Researcher: The target is a DUF2158 domain-containing protein, or possibly one domain of it, and the binder is a nanobody, numbered sequentially along its chain.

Target sequence: MHYLKMLETKMLKPADVVCLKSGGFKMTVSDSTETHAKCIWHDKEGVLHEESFSIDLLEIAESKSGMLCRPRK

Starting nanobody: QVQLQESGGGLVQAGGSLRLSCAASGSTSNILSMGWYRQAPGKEREFVATIMFAGVTWYADSVKGRFTISRDNAKNTVYLQMNSLKPEDTAVYYCAVYVSSRGRPSRIEEYWGQGTQVTVSS

The two are predicted to dock like this:
Amino acid sequence: MHYLKMLETKMLKPADVVCLKSGGFKMTVSDSTETHAKCIWHDKEGVLHEESFSIDLLEIAESKSGMLCRPRK
Amino acid sequence: QVQLQESGGGLVQAGGSLRLSCAASGSTSNILSMGWYRQAPGKEREFVATIMFAGVTWYADSVKGRFTISRDNAKNTVYLQMNSLKPEDTAVYYCAVYVSSRGRPSRIEEYWGQGTQVTVSS
């Protein structure tokens, strides 16, 4: 079971909506590799941010609505 | 280069509605997000709402439940439906569009409309 879940999250693609496993803003993938995703988001002041994260730090967001993700384990 | 054309502002009584539009033209193939910001006299510009290319929307707390952002991808046009307007919503409303430039490294470029006045009388 755990191995299948890890395999399911290996590949991210543009337009995927993700969040850090620790929570925070929902982010949109603008580009990706096998190991990293470039993510963009607006903060609550409306400033646009862009950062690359290891795919291991990310997971698909539960929903596309709302600004924030709930923290994960 | 991107040009923005805003419309839909005006004078309305409290409780009324307005719909703002912002059409983007020019180099629009790499739009990352479109949004609305506002500035009241004597105040700093503040965020109102944005919509990401993937459809994710964000709203300032002060407008949630009253304002709805949407876009028409075919026309590269973003809309702001403003319902239940309050005098506190009085401001110049600006459209902003964020575009990924071509290049290495690519950069996020920011384009602004000239603003449309919204006045809500009590």

Where do they meet?

Modeller: Mostly on the target's strands, around A15, V17, T28, I40, W41, H42 and L48, and on neighbouring loops. Every structure and binding effect described here is computed, not measured.

Researcher: What does T50→Y in the binder's CDR2 do?

Modeller: Predicted binding is much weaker. Threonine rests against target H42, whereas the tyrosine mutant has no reliable pose. The ring is probably too bulky there.

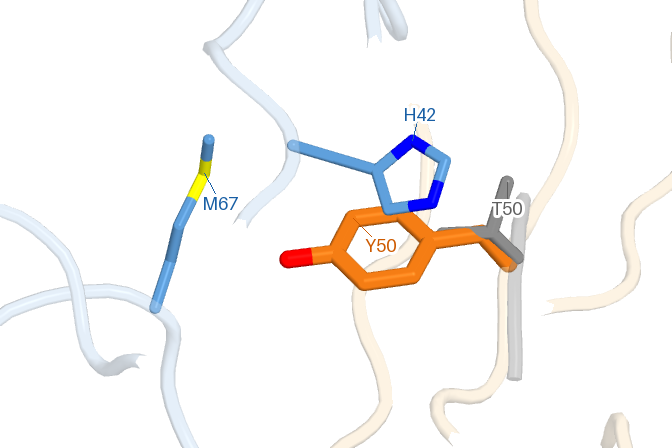
T50→Y near target H42 and M67, with the old side chain gray, the new one orange and target residues blue. The close-ups each come from a single predicted structure, whose polar contacts are dashed; only those that persist from model to model count as bonds in the text.

Researcher: And M52→I, also in CDR2?

Modeller: Predicted binding is essentially unchanged, so methionine stays. It touches target I40 and W41, while isoleucine touches T28, I40 and H42. A similarly sized hydrophobic residue seems to serve equally well.

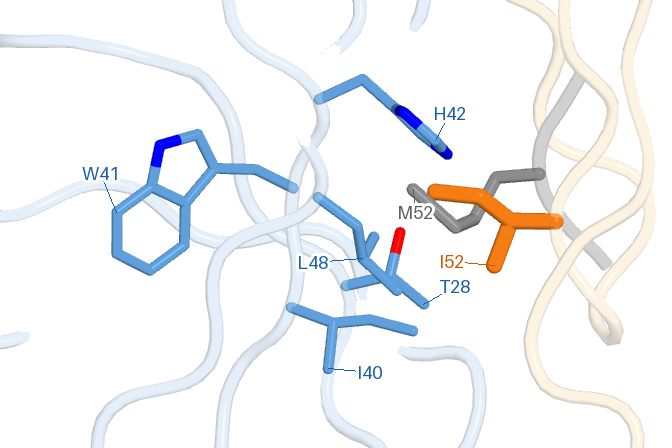
M52→I with target T28, I40, W41 and H42.

Researcher: What about L32→Y and S33→T in CDR1, with I108→L in CDR3?

Modeller: That mutant ranks far worse. Originally, L32 meets target I40, S33 hydrogen-bonds to H42, and I108 lies against L48 and E50. No dependable pose emerges, so no single change can be blamed.

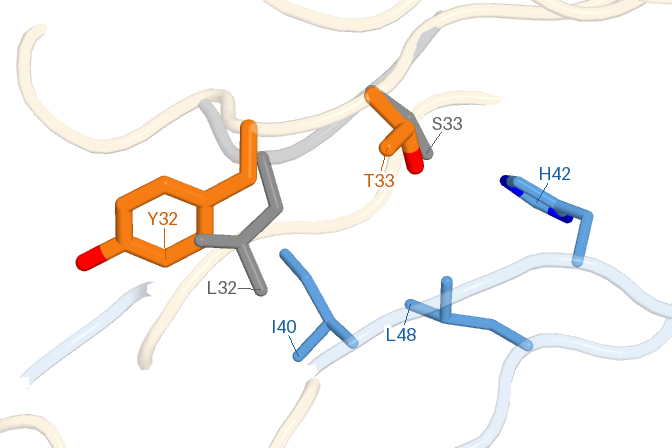
L32→Y and S33→T on the earlier pose, near target I40, H42 and L48.

Researcher: How does M52→A fare?

Modeller: It comes out far behind in the prediction, without a trustworthy pose. Alanine's methyl group presumably cannot cover target I40 and W41 as methionine does.

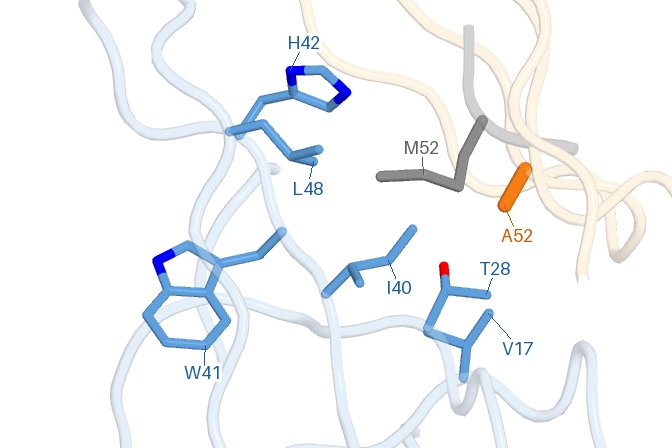
M52→A with target T28, I40, W41 and H42.

Researcher: And M52→W?

Modeller: It is predicted to impair binding severely, and the mutant cannot be placed with confidence. A rigid indole likely overfills the space beside target I40 and W41.

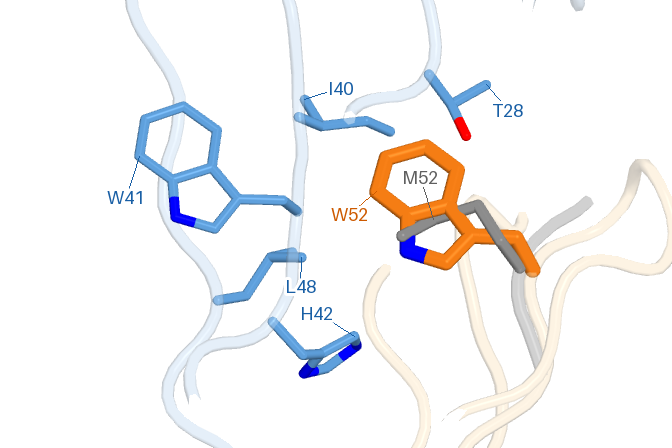
M52→W on the earlier pose, near target I40, W41 and H42.

Researcher: What happens with L32→R in CDR1?

Modeller: Predicted binding is improved, making this the incumbent. Arginine keeps leucine's contact with target I40 and adds hydrogen bonds to S30, including its backbone. A long stem with a polar tip plausibly suits these hydrophobic and polar neighbours. Binder S106 also gains a backbone hydrogen bond to target K38, while binder F53 trades I40 for P14.

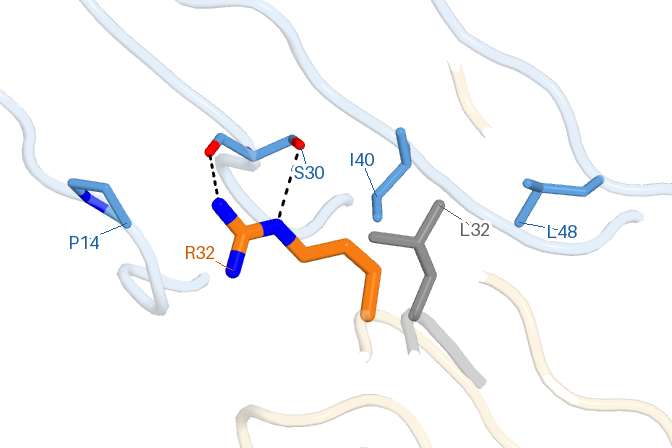
L32→R with target P14, S30 and I40.

Researcher: With arginine in place, what of Y98→F in CDR3?

Modeller: It ranks worse, so tyrosine stays. Either ring sits against target H42 and L48, but binder R32 loses its contacts with target S30. The cost may be indirect, although the contacts don't show how removing a hydroxyl causes it.

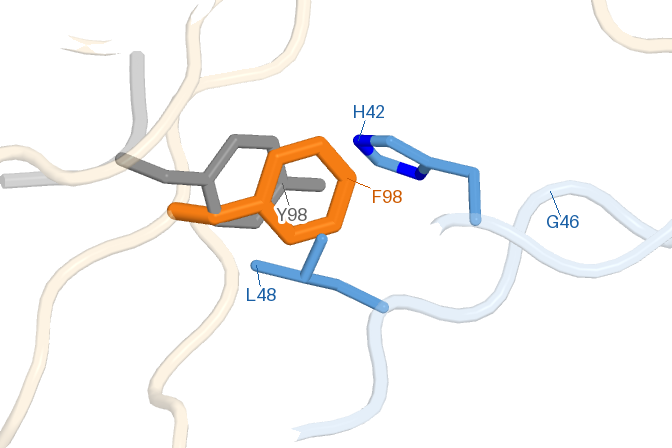
Y98→F with target H42, G46 and L48.

Researcher: What does M52→V give?

Modeller: Predicted binding is greatly reduced, with no credible pose. The incumbent's methionine touches target T28 and I40. Valine is only one carbon smaller than isoleucine, which suggests a narrow size window, though isoleucine was assessed before arginine arrived.

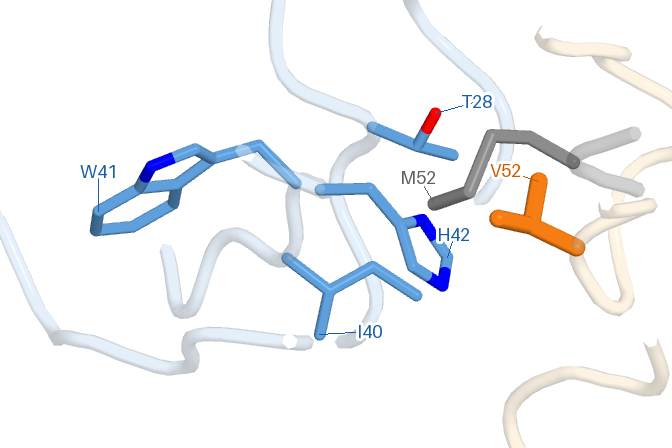
M52→V with target T28, I40, W41 and H42.

Researcher: And S106→E in CDR3?

Modeller: The mutant falls far behind in the prediction and finds no convincing pose. Serine hydrogen-bonds to target K38 through its backbone and side chain. Glutamate could in principle pair with lysine, but may be too long, or repelled by nearby target D31.

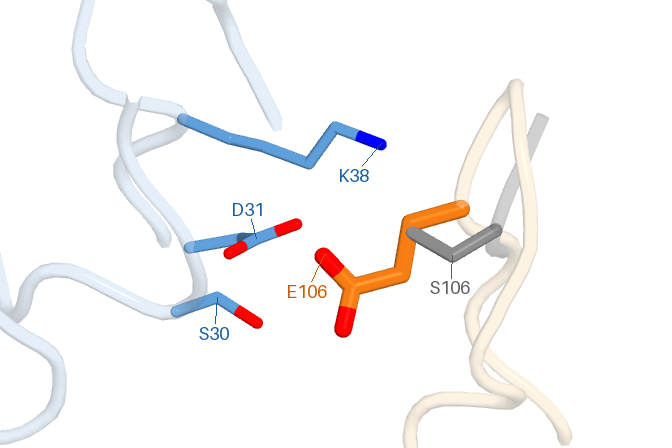
S106→E on the earlier pose, near target S30, D31 and K38.

Researcher: How about F53→L and A54→D in CDR2, plus S106→T?

Modeller: Together they rank much worse, leaving the pose uncertain. In the incumbent, F53 covers target P14, A15 and T28, A54 touches A15, and S106 bonds to K38. Losing the ring or burying a charge could hurt, but the effects cannot be separated.

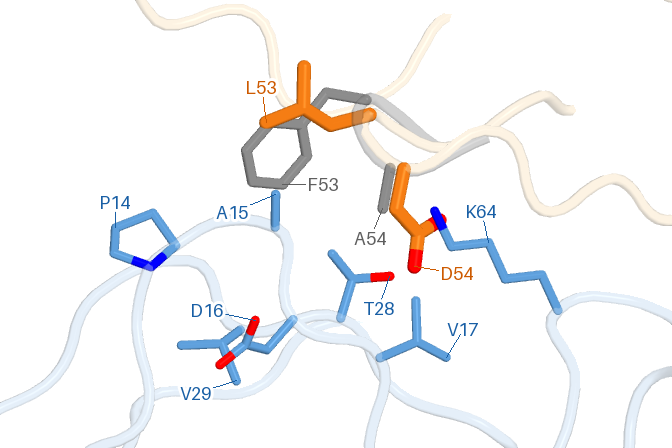
F53→L and A54→D on the earlier pose, near target P14, A15, T28 and K64.

Researcher: What about A54→S alone?

Modeller: It comes out ahead in the prediction and becomes the incumbent. Serine retains alanine's contact with target A15 and its backbone hydrogen bond to target K64, and adds a hydrogen bond to T28. A small hydroxyl apparently finds a partner without crowding. Binder F53 now reaches target V29 too.

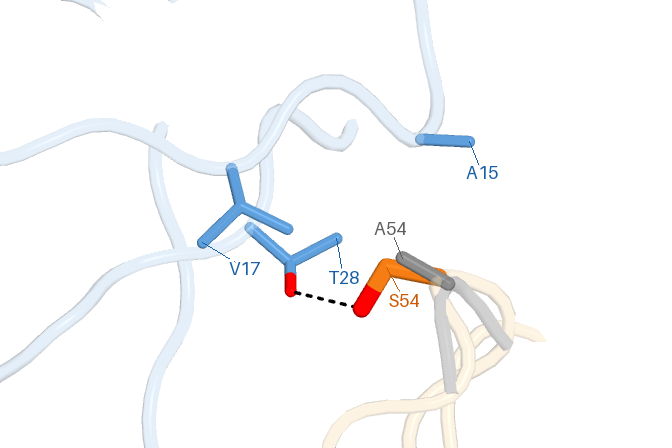
A54→S with target A15, V17 and T28.

Researcher: What do S33→A, T50→S and V56→I do together?

Modeller: Predicted binding is far weaker, and no pose is reliable. Binder S33 and T50 both engage target H42, while V56 in CDR2 meets V17. Alanine cannot make serine's side-chain hydrogen bond, which may matter, but that change is not isolated.

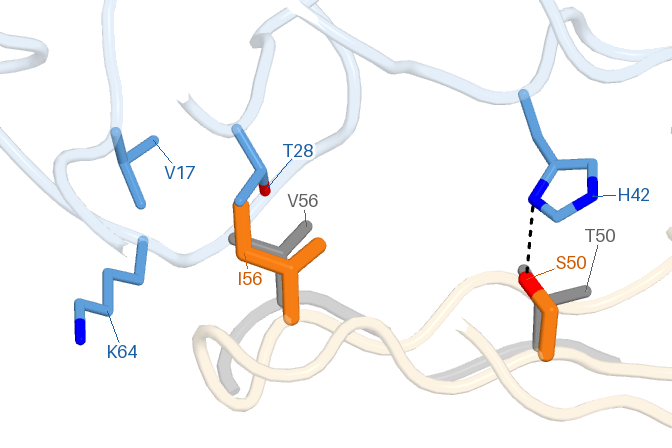
V56→I and T50→S with target V17, T28 and H42.

Researcher: And R32→G and F53→W, with S100→F in CDR3?

Modeller: They are predicted to impair binding heavily, with no settled pose. Glycine removes the side chain spanning target S30 and I40. Tryptophan adds bulk by A15 and T28, and phenylalanine replaces a serine that only grazes S30. Any of these could be responsible.

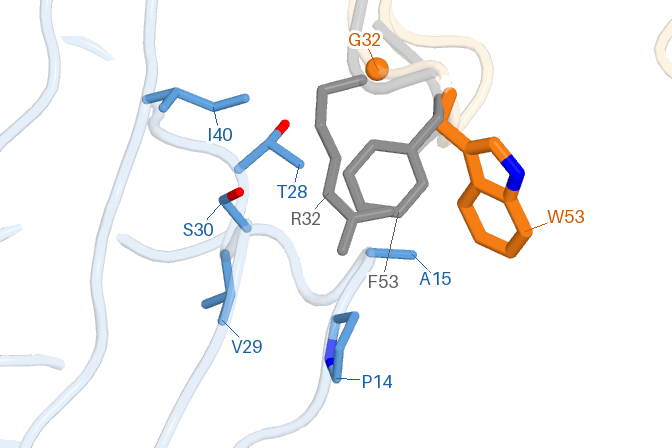
F53→W and R32→G on the earlier pose, near target A15, T28, S30 and I40.

Researcher: What is the effect of R104→S in CDR3?

Modeller: Predicted binding is about the same, and the incumbent stands. Neither residue touches the target consistently. Binder I108 loses its contacts with target E50, at no evident cost.

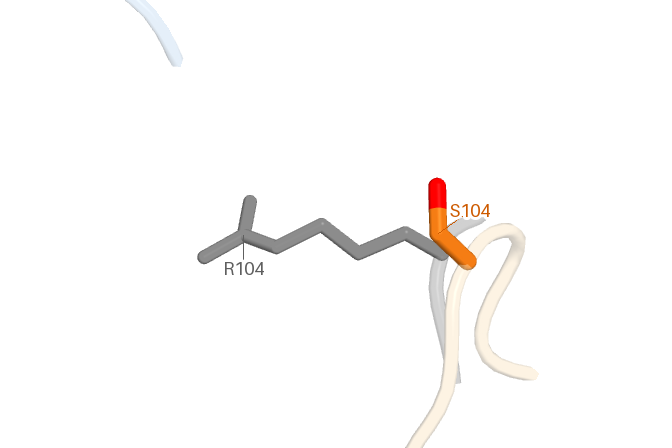
R104→S, with no target residue close enough to draw.

Researcher: What about R32→L, W58→Y in CDR2, and Y98→F?

Modeller: Predicted binding is stronger, and the incumbent takes all three. Tryptophan touched target G66 and M67. Tyrosine keeps M67, reaches F25, W41 and H42, and hydrogen-bonds to the K26 backbone. Binder L32 keeps only target I40, F98 still meets H42 and L48, and S106 lets go of K38.

The slimmer, hydroxyl-tipped ring at 58 is a plausible source of the gain, but no mutant isolates it. Y98→F may also cost less without an arginine at 32 to disturb.

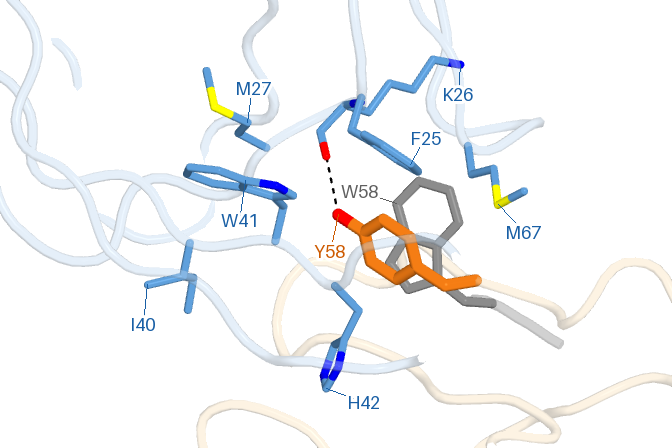
W58→Y with target F25, K26, W41, H42 and M67.

Researcher: And S54→A with F98→Y and R102→S in CDR3?

Modeller: This mutant ranks worse, so none is kept. Alanine gives up the hydrogen bond to target T28, and binder M52 loses W41 and H42. Position 98 keeps its partners, and 102 has no lasting contact either way. That fits serine's earlier benefit, without proving the cause.

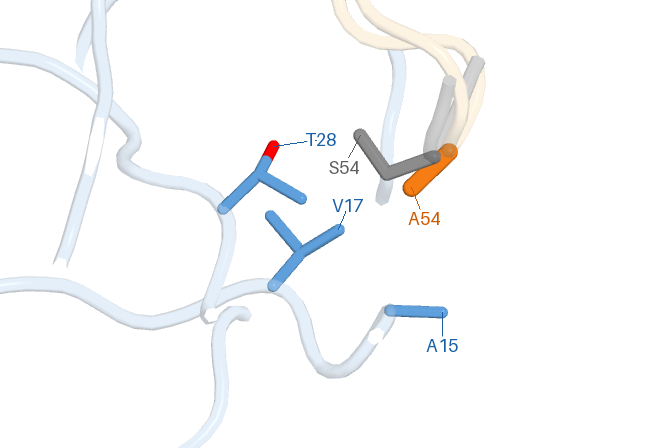
S54→A with target A15, V17 and T28.

Researcher: Which design is best overall?

Modeller: The one carrying A54→S, W58→Y and Y98→F, with leucine restored at 32. It ranks far better than the start, and its predicted interface is confident.

Final nanobody: QVQLQESGGGLVQAGGSLRLSCAASGSTSNILSMGWYRQAPGKEREFVATIMFSGVTYYADSVKGRFTISRDNAKNTVYLQMNSLKPEDTAVYYCAVFVSSRGRPSRIEEYWGQGTQVTVSS

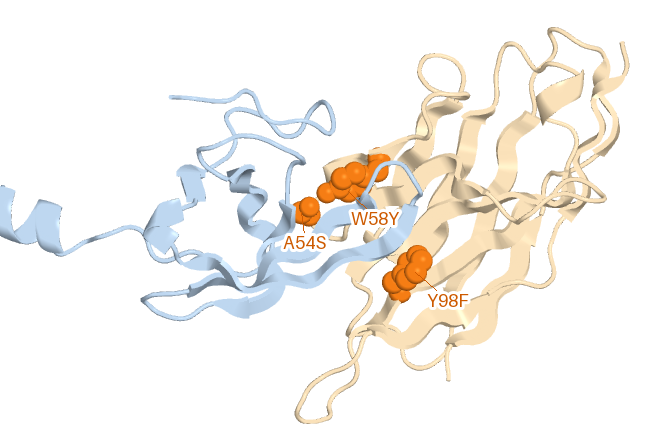
The final complex, with the target pale blue, the binder pale orange and side chains differing from the start as orange spheres.

Researcher: What does this target want from a binder?

Modeller: The predictions favor a close fit around target I40, W41 and H42: a medium hydrophobic residue at binder 52, methionine or isoleucine, with small polar S33 and T50 and an aromatic ring at 98. Binder F53 covers target A15 and T28, and S54 offers T28 a hydroxyl. The best design has Y58 bonding to the target's K26 backbone, and leucine at 32, although arginine was preferred in the starting context.

Around these, binder V56 meets target V17, I108 meets L48, and framework Y37 and F47 hold the region around G46. The predictions argue against tyrosine at 50, alanine, valine or tryptophan at 52, and glutamate at 106.